User: The target is human MGME1 (UniProt Q9BQP7).

Target sequence: VPQNWFPIFNPERSDKPNASDPSVPLKIPLQRNVIPSVTRVLQQTMTKQQVFLLERWKQRMILELGEDGFKEYTSNVFLQGKRFHEALESILSPQETLKERDENLLKSGYIESVQHILKDVSGVRALESAVQHETLNYIGLLDCVAEYQGKLCVIDWKTSEKPKPFIQSTFDNPLQVVAYMGAMNHDTNYSFQVQCGLIVVAYKDGSPAHPHFMDAELCSQYWTKWLLRLEEYTEKKKNQ

Starting minibinder: SPELAEELVQSIEWLAKEVEELLRMGDLWYAAWMARMAVDFALDLGDPELVRRAAELIVRVARIAGRPELVEEAIAVFELLARRNPDPEIREIAEEAIRRLREL

A model of the two together, with the target as the first chain:
Amino acid sequence: VPQNWFPIFNPERSDKPNASDPSVPLKIPLQRNVIPSVTRVLQQTMTKQQVFLLERWKQRMILELGEDGFKEYTSNVFLQGKRFHEALESILSPQETLKERDENLLKSGYIESVQHILKDVSGVRALESAVQHETLNYIGLLDCVAEYQGKLCVIDWKTSEKPKPFIQSTFDNPLQVVAYMGAMNHDTNYSFQVQCGLIVVAYKDGSPAHPHFMDAELCSQYWTKWLLRLEEYTEKKKNQ
Amino acid sequence: SPELAEELVQSIEWLAKEVEELLRMGDLWYAAWMARMAVDFALDLGDPELVRRAAELIVRVARIAGRPELVEEAIAVFELLARRNPDPEIREIAEEAIRRLREL
């Protein structure tokens, strides 16, 4: 149990927007780099076992591809993920001009993979938008806030090359989502709150993406685990 | 090496504990994902006893989840092992796991 528990949900906020939805999704700029980001907290508080398992995966990849091949592989995976997020922001944003879209991004297997998910996404409220938790002192950049099958969610988009494990981010994806959720629900730049999360795993070959829905109860349980990781991070920095 | 083997055993045990916590929380998809990782690392060690324990973990998750897609995914993992793994003891473990999964 964390020493400094704080609620994920704000009882003074509705999970429904005000009477009229904004026509443009929120995109709050990331303006501070003094406090830690969610991803930095998670990276710096990986357990010994998480680190070991990641190193084993790296060693197997290096044996298969060679050291230079592994470096090229990881660079390509990172680039594909970045382009995927750019394509999704463009697709979901009414403010993006069509002539600025990279047509190759729209033709990727990852975009094909999520088409059936996008059919169920509506009411986009935020895209690539900063969140800050001033009380708990962390910041994040969430991918998307929108309705999925009628439920308002913080949505996080992930890429996968089947059947490879996503060990580096898989264990902590739910923590990332609830950390963004908790920050948004208490951030004065936002007037509404979100109680559900969605992690969407898209596949390079275009196979149907996996939607992992997290209801409010599950989010609350992951929130407790996030608070423990943040507490561990804070303790490490005090001793530095 | 003995140090590597010890670390692999500890990591597989850690994954098993995480799977039990995820099952308690009701996150069946992440539980299934971590159980598959336990099998992967048991295979990296090459220890049939650990492969058997990890296979039991997958079967346990599939039974609790009651979802056909998780059963089918688990069967696919073990079909590959039963067909291609050079260790006959591991092939037998995979065949038994498939039988248990098909009975769900």

Expert: The structures and effects discussed here are a structural model's predictions, plausible but not verified by measurement.

User: Binder E21 forms a salt bridge with target K225, and binder M25 rests against target L218, Q221, Y222 and K225. What does E21->Y/M25->H do?

Expert: Predicted binding is much weaker, so the starting design remains the incumbent. The variant has no reliable placement on the target from which to read contacts. Losing the charge pair, the flexible methionine packing, or both may be responsible.

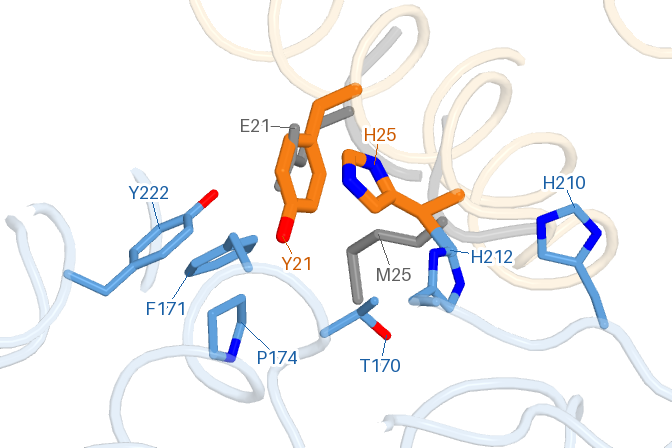
E21->Y/M25->H near target F171, H212 and Y222, with the old binder overlaid on the new pose (old side chains gray, new orange, target blue). These views use one predicted model apiece and draw its polar contacts as dashes; the description keeps to bonds found in a majority of the models.

User: Binder loop residue D27 hydrogen-bonds to target H212 and Y222, while binder W29 meets target H210 and H212. How about D27->W/W29->S?

Expert: The calculation disfavors it. The new tryptophan reaches target P174, I199, H212 and M214 and bonds to the F213 backbone, while the serine keeps a hydrogen bond to target H210. These apparently cannot replace the aspartate's bonds and the original tryptophan's packing.

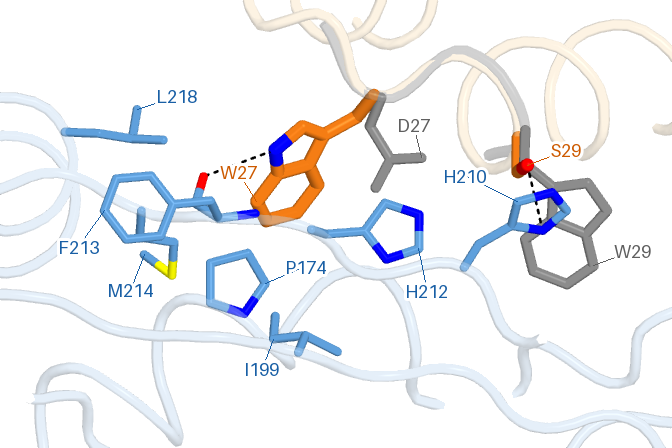
D27->W/W29->S beside target H210, H212 and F213, with the old binder overlaid on the new pose.

User: A76->R/L80->E changes two residues in binder helix 4, neither in steady contact with the target. What happens?

Expert: Predicted binding is stronger, and this variant becomes the incumbent. The new side chains also stay off the target, though binder F41 gains contact with target I167. Opposite charges one turn apart could stabilize the helix, but neither mutation can be credited alone.

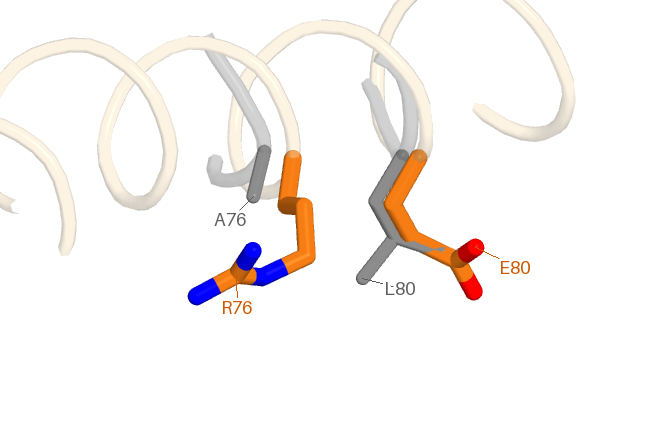
A76->R/L80->E in binder helix 4.

User: And V19->A/L43->E, away from the interface in binder helices 1 and 2?

Expert: Predicted binding is essentially unchanged, and the incumbent stays. Neither replacement engages the target, and the binder seems to tolerate this loss of hydrophobic side chains.

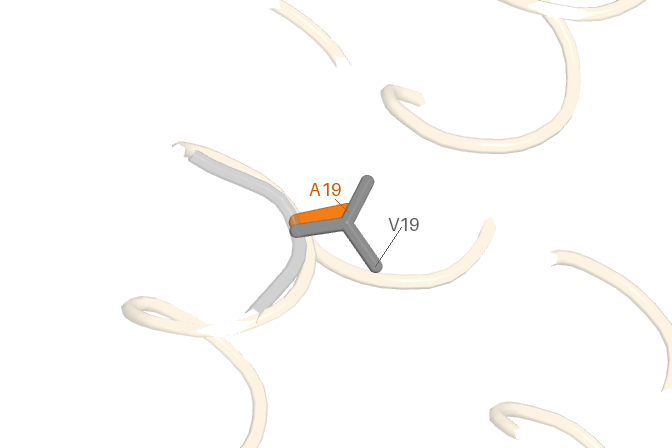
V19->A in binder helix 1.

User: Binder A32 and V39, in helix 2, make no lasting target contact. What about A32->L/V39->A?

Expert: The calculation puts it level with the incumbent, which is retained. Both positions remain off the interface. Binder W29 loses its contacts with target V201, H210 and H212, while binder W33 picks up target H210 and binder M37 meets target T170, perhaps in compensation.

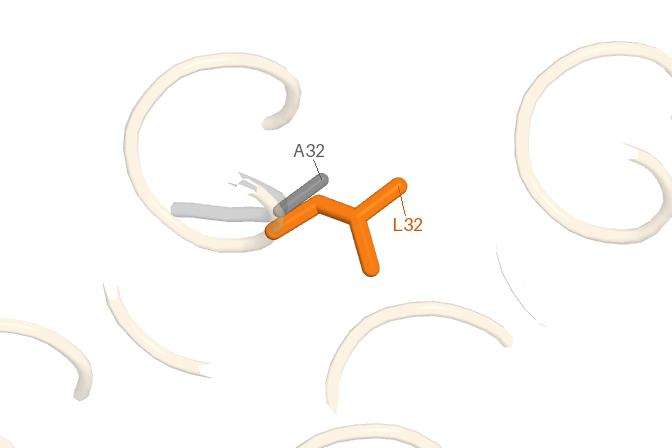
A32->L in binder helix 2.

User: L43->E/R53->L/R60->L alters binder helices 2 and 3, again at sites without steady target contact. How does it fare?

Expert: It is expected to hurt badly. The new residues stay clear of the target, and a lost contact between binder S11 and target Q49 hardly explains so much. Since L43->E is tolerated alongside V19->A, suspicion falls on replacing the charged arginines with leucines, or on the combination.

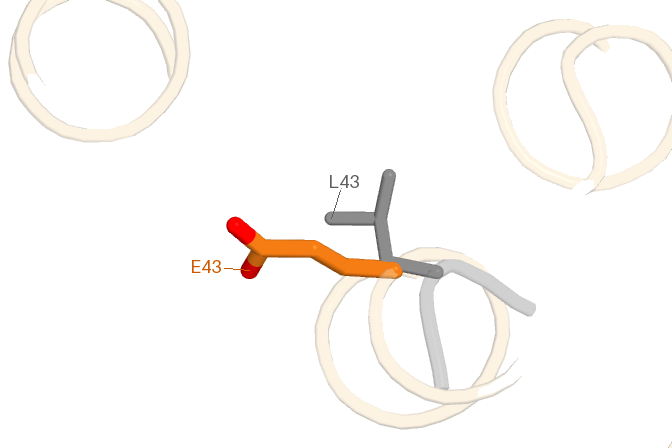
L43->E in binder helix 2.

User: What if two of those noncontacting helix 2 positions change together, as A32->V/L43->E?

Expert: Predicted binding is weaker, with no contact change to explain it. Leucine is tolerated at binder position 32 alongside V39->A, so size alone seems an unlikely cause. Valine branches close to the backbone and may suit the helix less well, though its effect is not isolated.

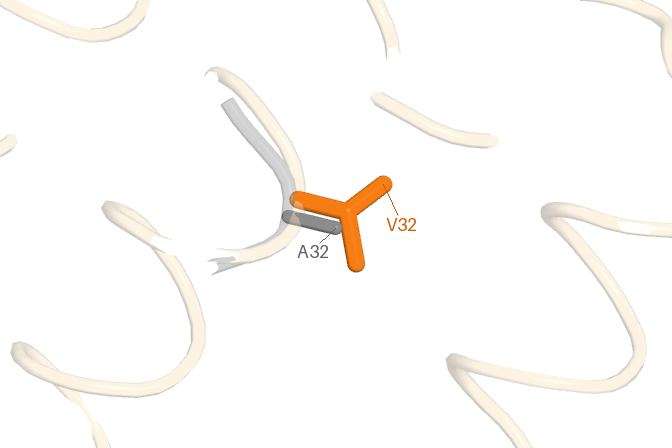
A32->V in binder helix 2.

User: Binder A16, in helix 1, has no regular partner on the target. What does A16->L do?

Expert: It is slightly favored by the calculation and joins the incumbent. The leucine has no target partner either, so it may act by improving packing within the binder.

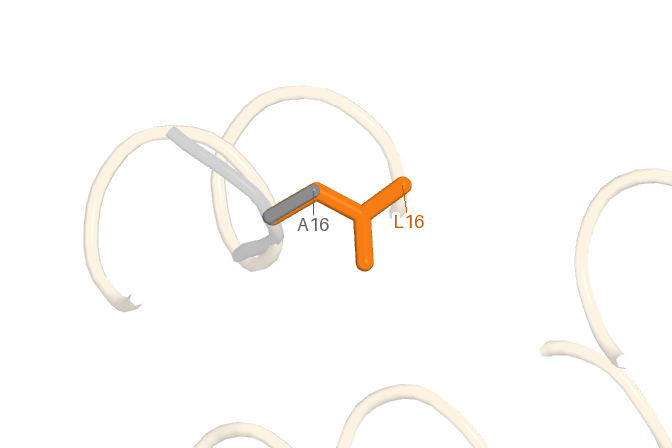
A16->L in binder helix 1.

User: How about L43->E/L45->T/V51->L/A54->V/I58->L, all off the interface in binder helices 2 and 3?

Expert: The set is expected to help a little, and all five mutations carry forward. None engages the target, and some contacts disappear, including binder Y30's hydrogen bond to target N173. The contacts do not explain the gain; internal repacking is one possibility.

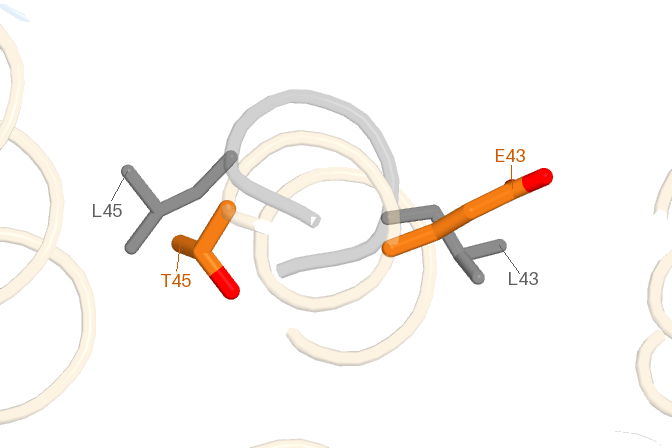
L43->E/L45->T in binder helix 2.

User: Binder E7 lies against target F52, and binder D27 bonds to target H212 and Y222. What follows from E7->K/D27->H?

Expert: The calculation strongly disfavors it. Lysine still meets target F52, and histidine keeps the bond to target Y222 but not to H212. Hydrogen bonds from binder M25 to target Q221 and binder W29 to target H210 also vanish. That suggests a disturbed polar network around the loop, although the charge reversal at binder position 7 may contribute.

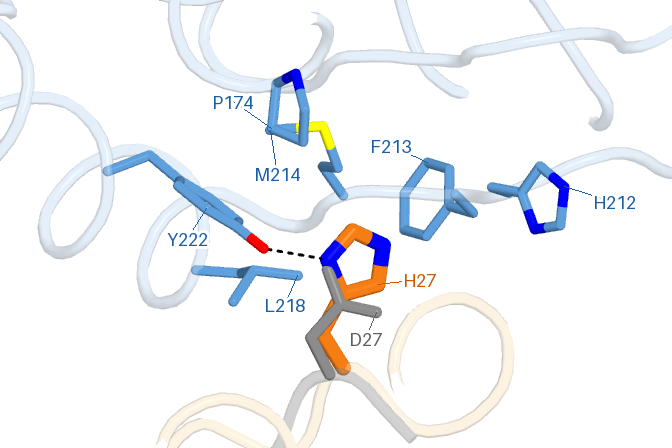
D27->H near target H212, M214, L218 and Y222.

User: Binder W14 contacts target T47, Q49, Q50, L53 and F171. Binder M25, Y30 and W33 cover target residues including Y222, P174 and T170, respectively, and binder D40 pairs with target R60. What about W14->N/M25->T/Y30->N/W33->S/D40->E?

Expert: Predicted binding is far weaker, and the pose shifts. Binder N14 hydrogen-bonds to target Q49 and the glutamate preserves the salt bridge, but binder T25, N30 and S33 only graze the surface. Removing so much aromatic and hydrophobic packing at once is the likely cause.

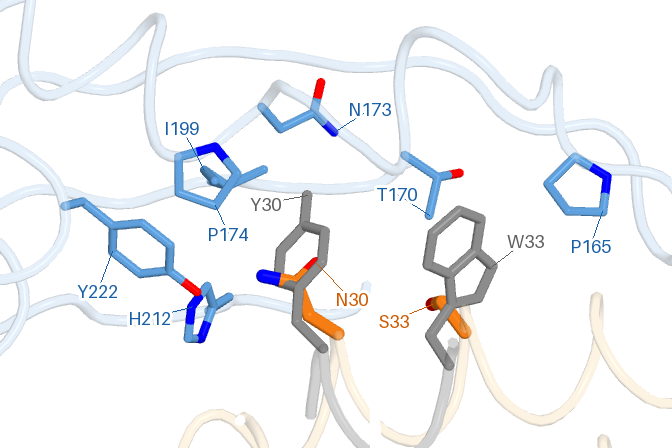
Y30->N/W33->S near target P165, T170, P174 and H212.

User: In E6->K/I12->V/M37->L/R67->S/E69->D, binder M37 starts against target I167 and F171, binder R67 just brushes target H210, and the rest lack steady contacts. What is the result?

Expert: Predicted binding is slightly stronger, making this the incumbent. Leucine keeps both of methionine's partners, the serine stays off the target, and binder W29 regains target V201. A less flexible hydrophobic side chain may suit the patch, but the gain belongs to the five mutations together.

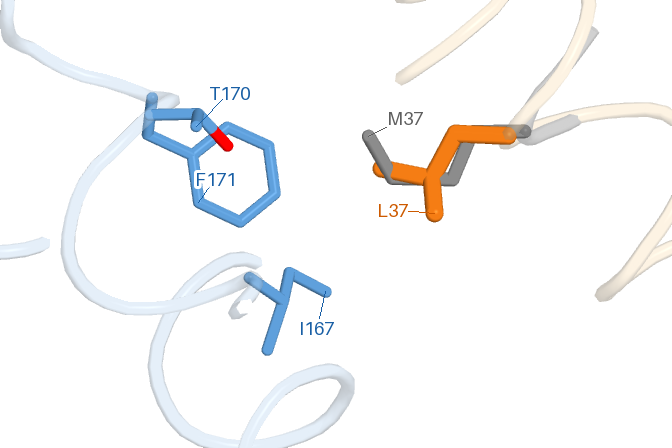
M37->L beside target I167, T170 and F171.

User: Binder L51 and V77 sit outside the interface, in helices 3 and 4. How does L51->I/V77->I compare?

Expert: The calculation finds no real difference, so it is not kept. Neither isoleucine reaches the target. Binder F41 gains target W57 while binder L37 loses target F171, among other shifts that may cancel out.

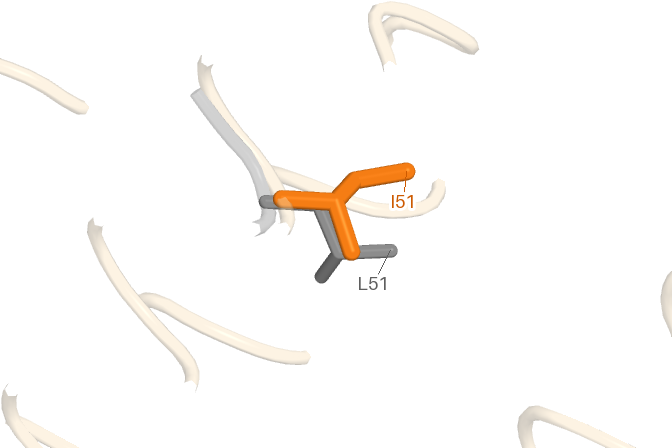
L51->I in binder helix 3.

User: And L51->I/E73->Q, where binder E73 in helix 4 likewise lacks a target partner?

Expert: It is expected neither to help nor to hurt, and the incumbent holds. Both replacements stay away from the target, so the charge at binder position 73 appears dispensable here.

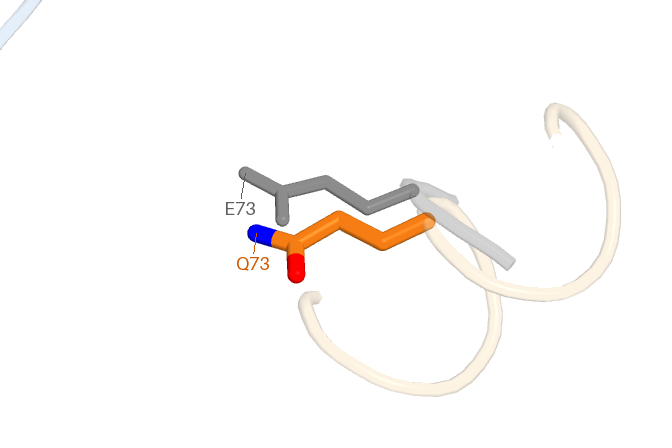
E73->Q in binder helix 4.

User: Binder L22 leans on target Y222. What does L22->I/L51->I do?

Expert: Predicted binding is about the same, and the incumbent is unchanged. Binder I22 only skims the tyrosine. Either that contact matters little, or gains elsewhere, such as binder L4 against target F52, offset it.

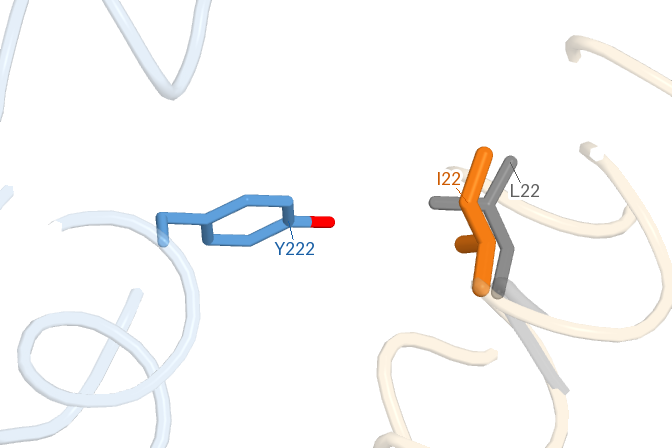
L22->I beside target Y222.

User: Binder W14 sits against target Q49, Q50, L53 and F171, binder R24 grazes target Q221, and binder D40 forms a salt bridge with target R60. What about W14->T/R24->S/D40->R?

Expert: It is heavily disfavored by the calculation, and the binder adopts a different pose. Threonine now meets target T224, serine has no steady partner, and arginine brushes target P2 and Q3. Losing the large ring while placing a positive charge opposite target R60 plausibly undermines the original arrangement.

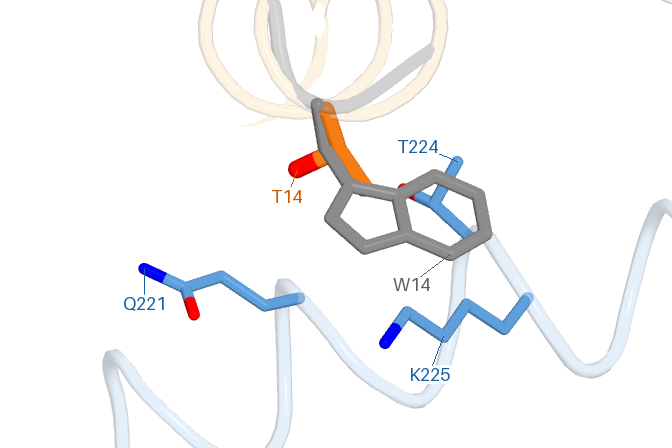
W14->T near target Q221, T224 and K225, with the old binder overlaid on the new pose.

User: Which design comes out best overall?

Expert: The incumbent, whose predicted binding is far stronger than the starting design's. It combines A76->R/L80->E, A16->L, L43->E/L45->T/V51->L/A54->V/I58->L and E6->K/I12->V/M37->L/R67->S/E69->D.

Final sequence: SPELAKELVQSVEWLLKEVEELLRMGDLWYAAWMARLAVDFAEDTGDPELLRRVAELLVRVARIAGSPDLVEEAIRVFEELARRNPDPEIREIAEEAIRRLREL

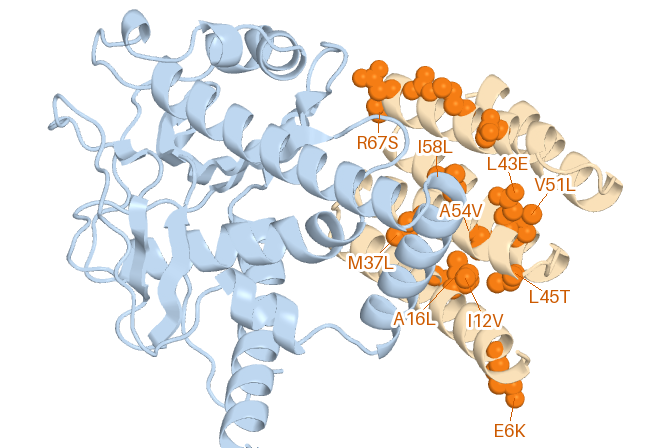
The final complex, with the target pale blue, the binder pale orange and side chains that differ from the start as orange spheres.

User: What does this target want from a binder?

Expert: The predictions favor large hydrophobic side chains on binder helices 1 and 2. Binder W14, L15, W33, M34, L37 and F41 cover the patch around target L53, I167 and F171. Binder M25 lies against target L218 and Y222, and the binder's aromatic W29 and Y30 meet target H212.

They also favor matched polar groups: binder D27 hydrogen-bonding to target H212 and Y222, binder E21 facing target K225, and binder D40 and D44 by the target's R56 and R60 patch.

Variants that shrink the interface aromatics or replace those acids with rings or positive charges are disfavored, though each carries several mutations. The predicted gains come from preserving this binding face while changing mostly residues outside it. Even there, the calculation argues against pairing L43->E with A32->V or with leucines in place of the binder's helix 3 arginines.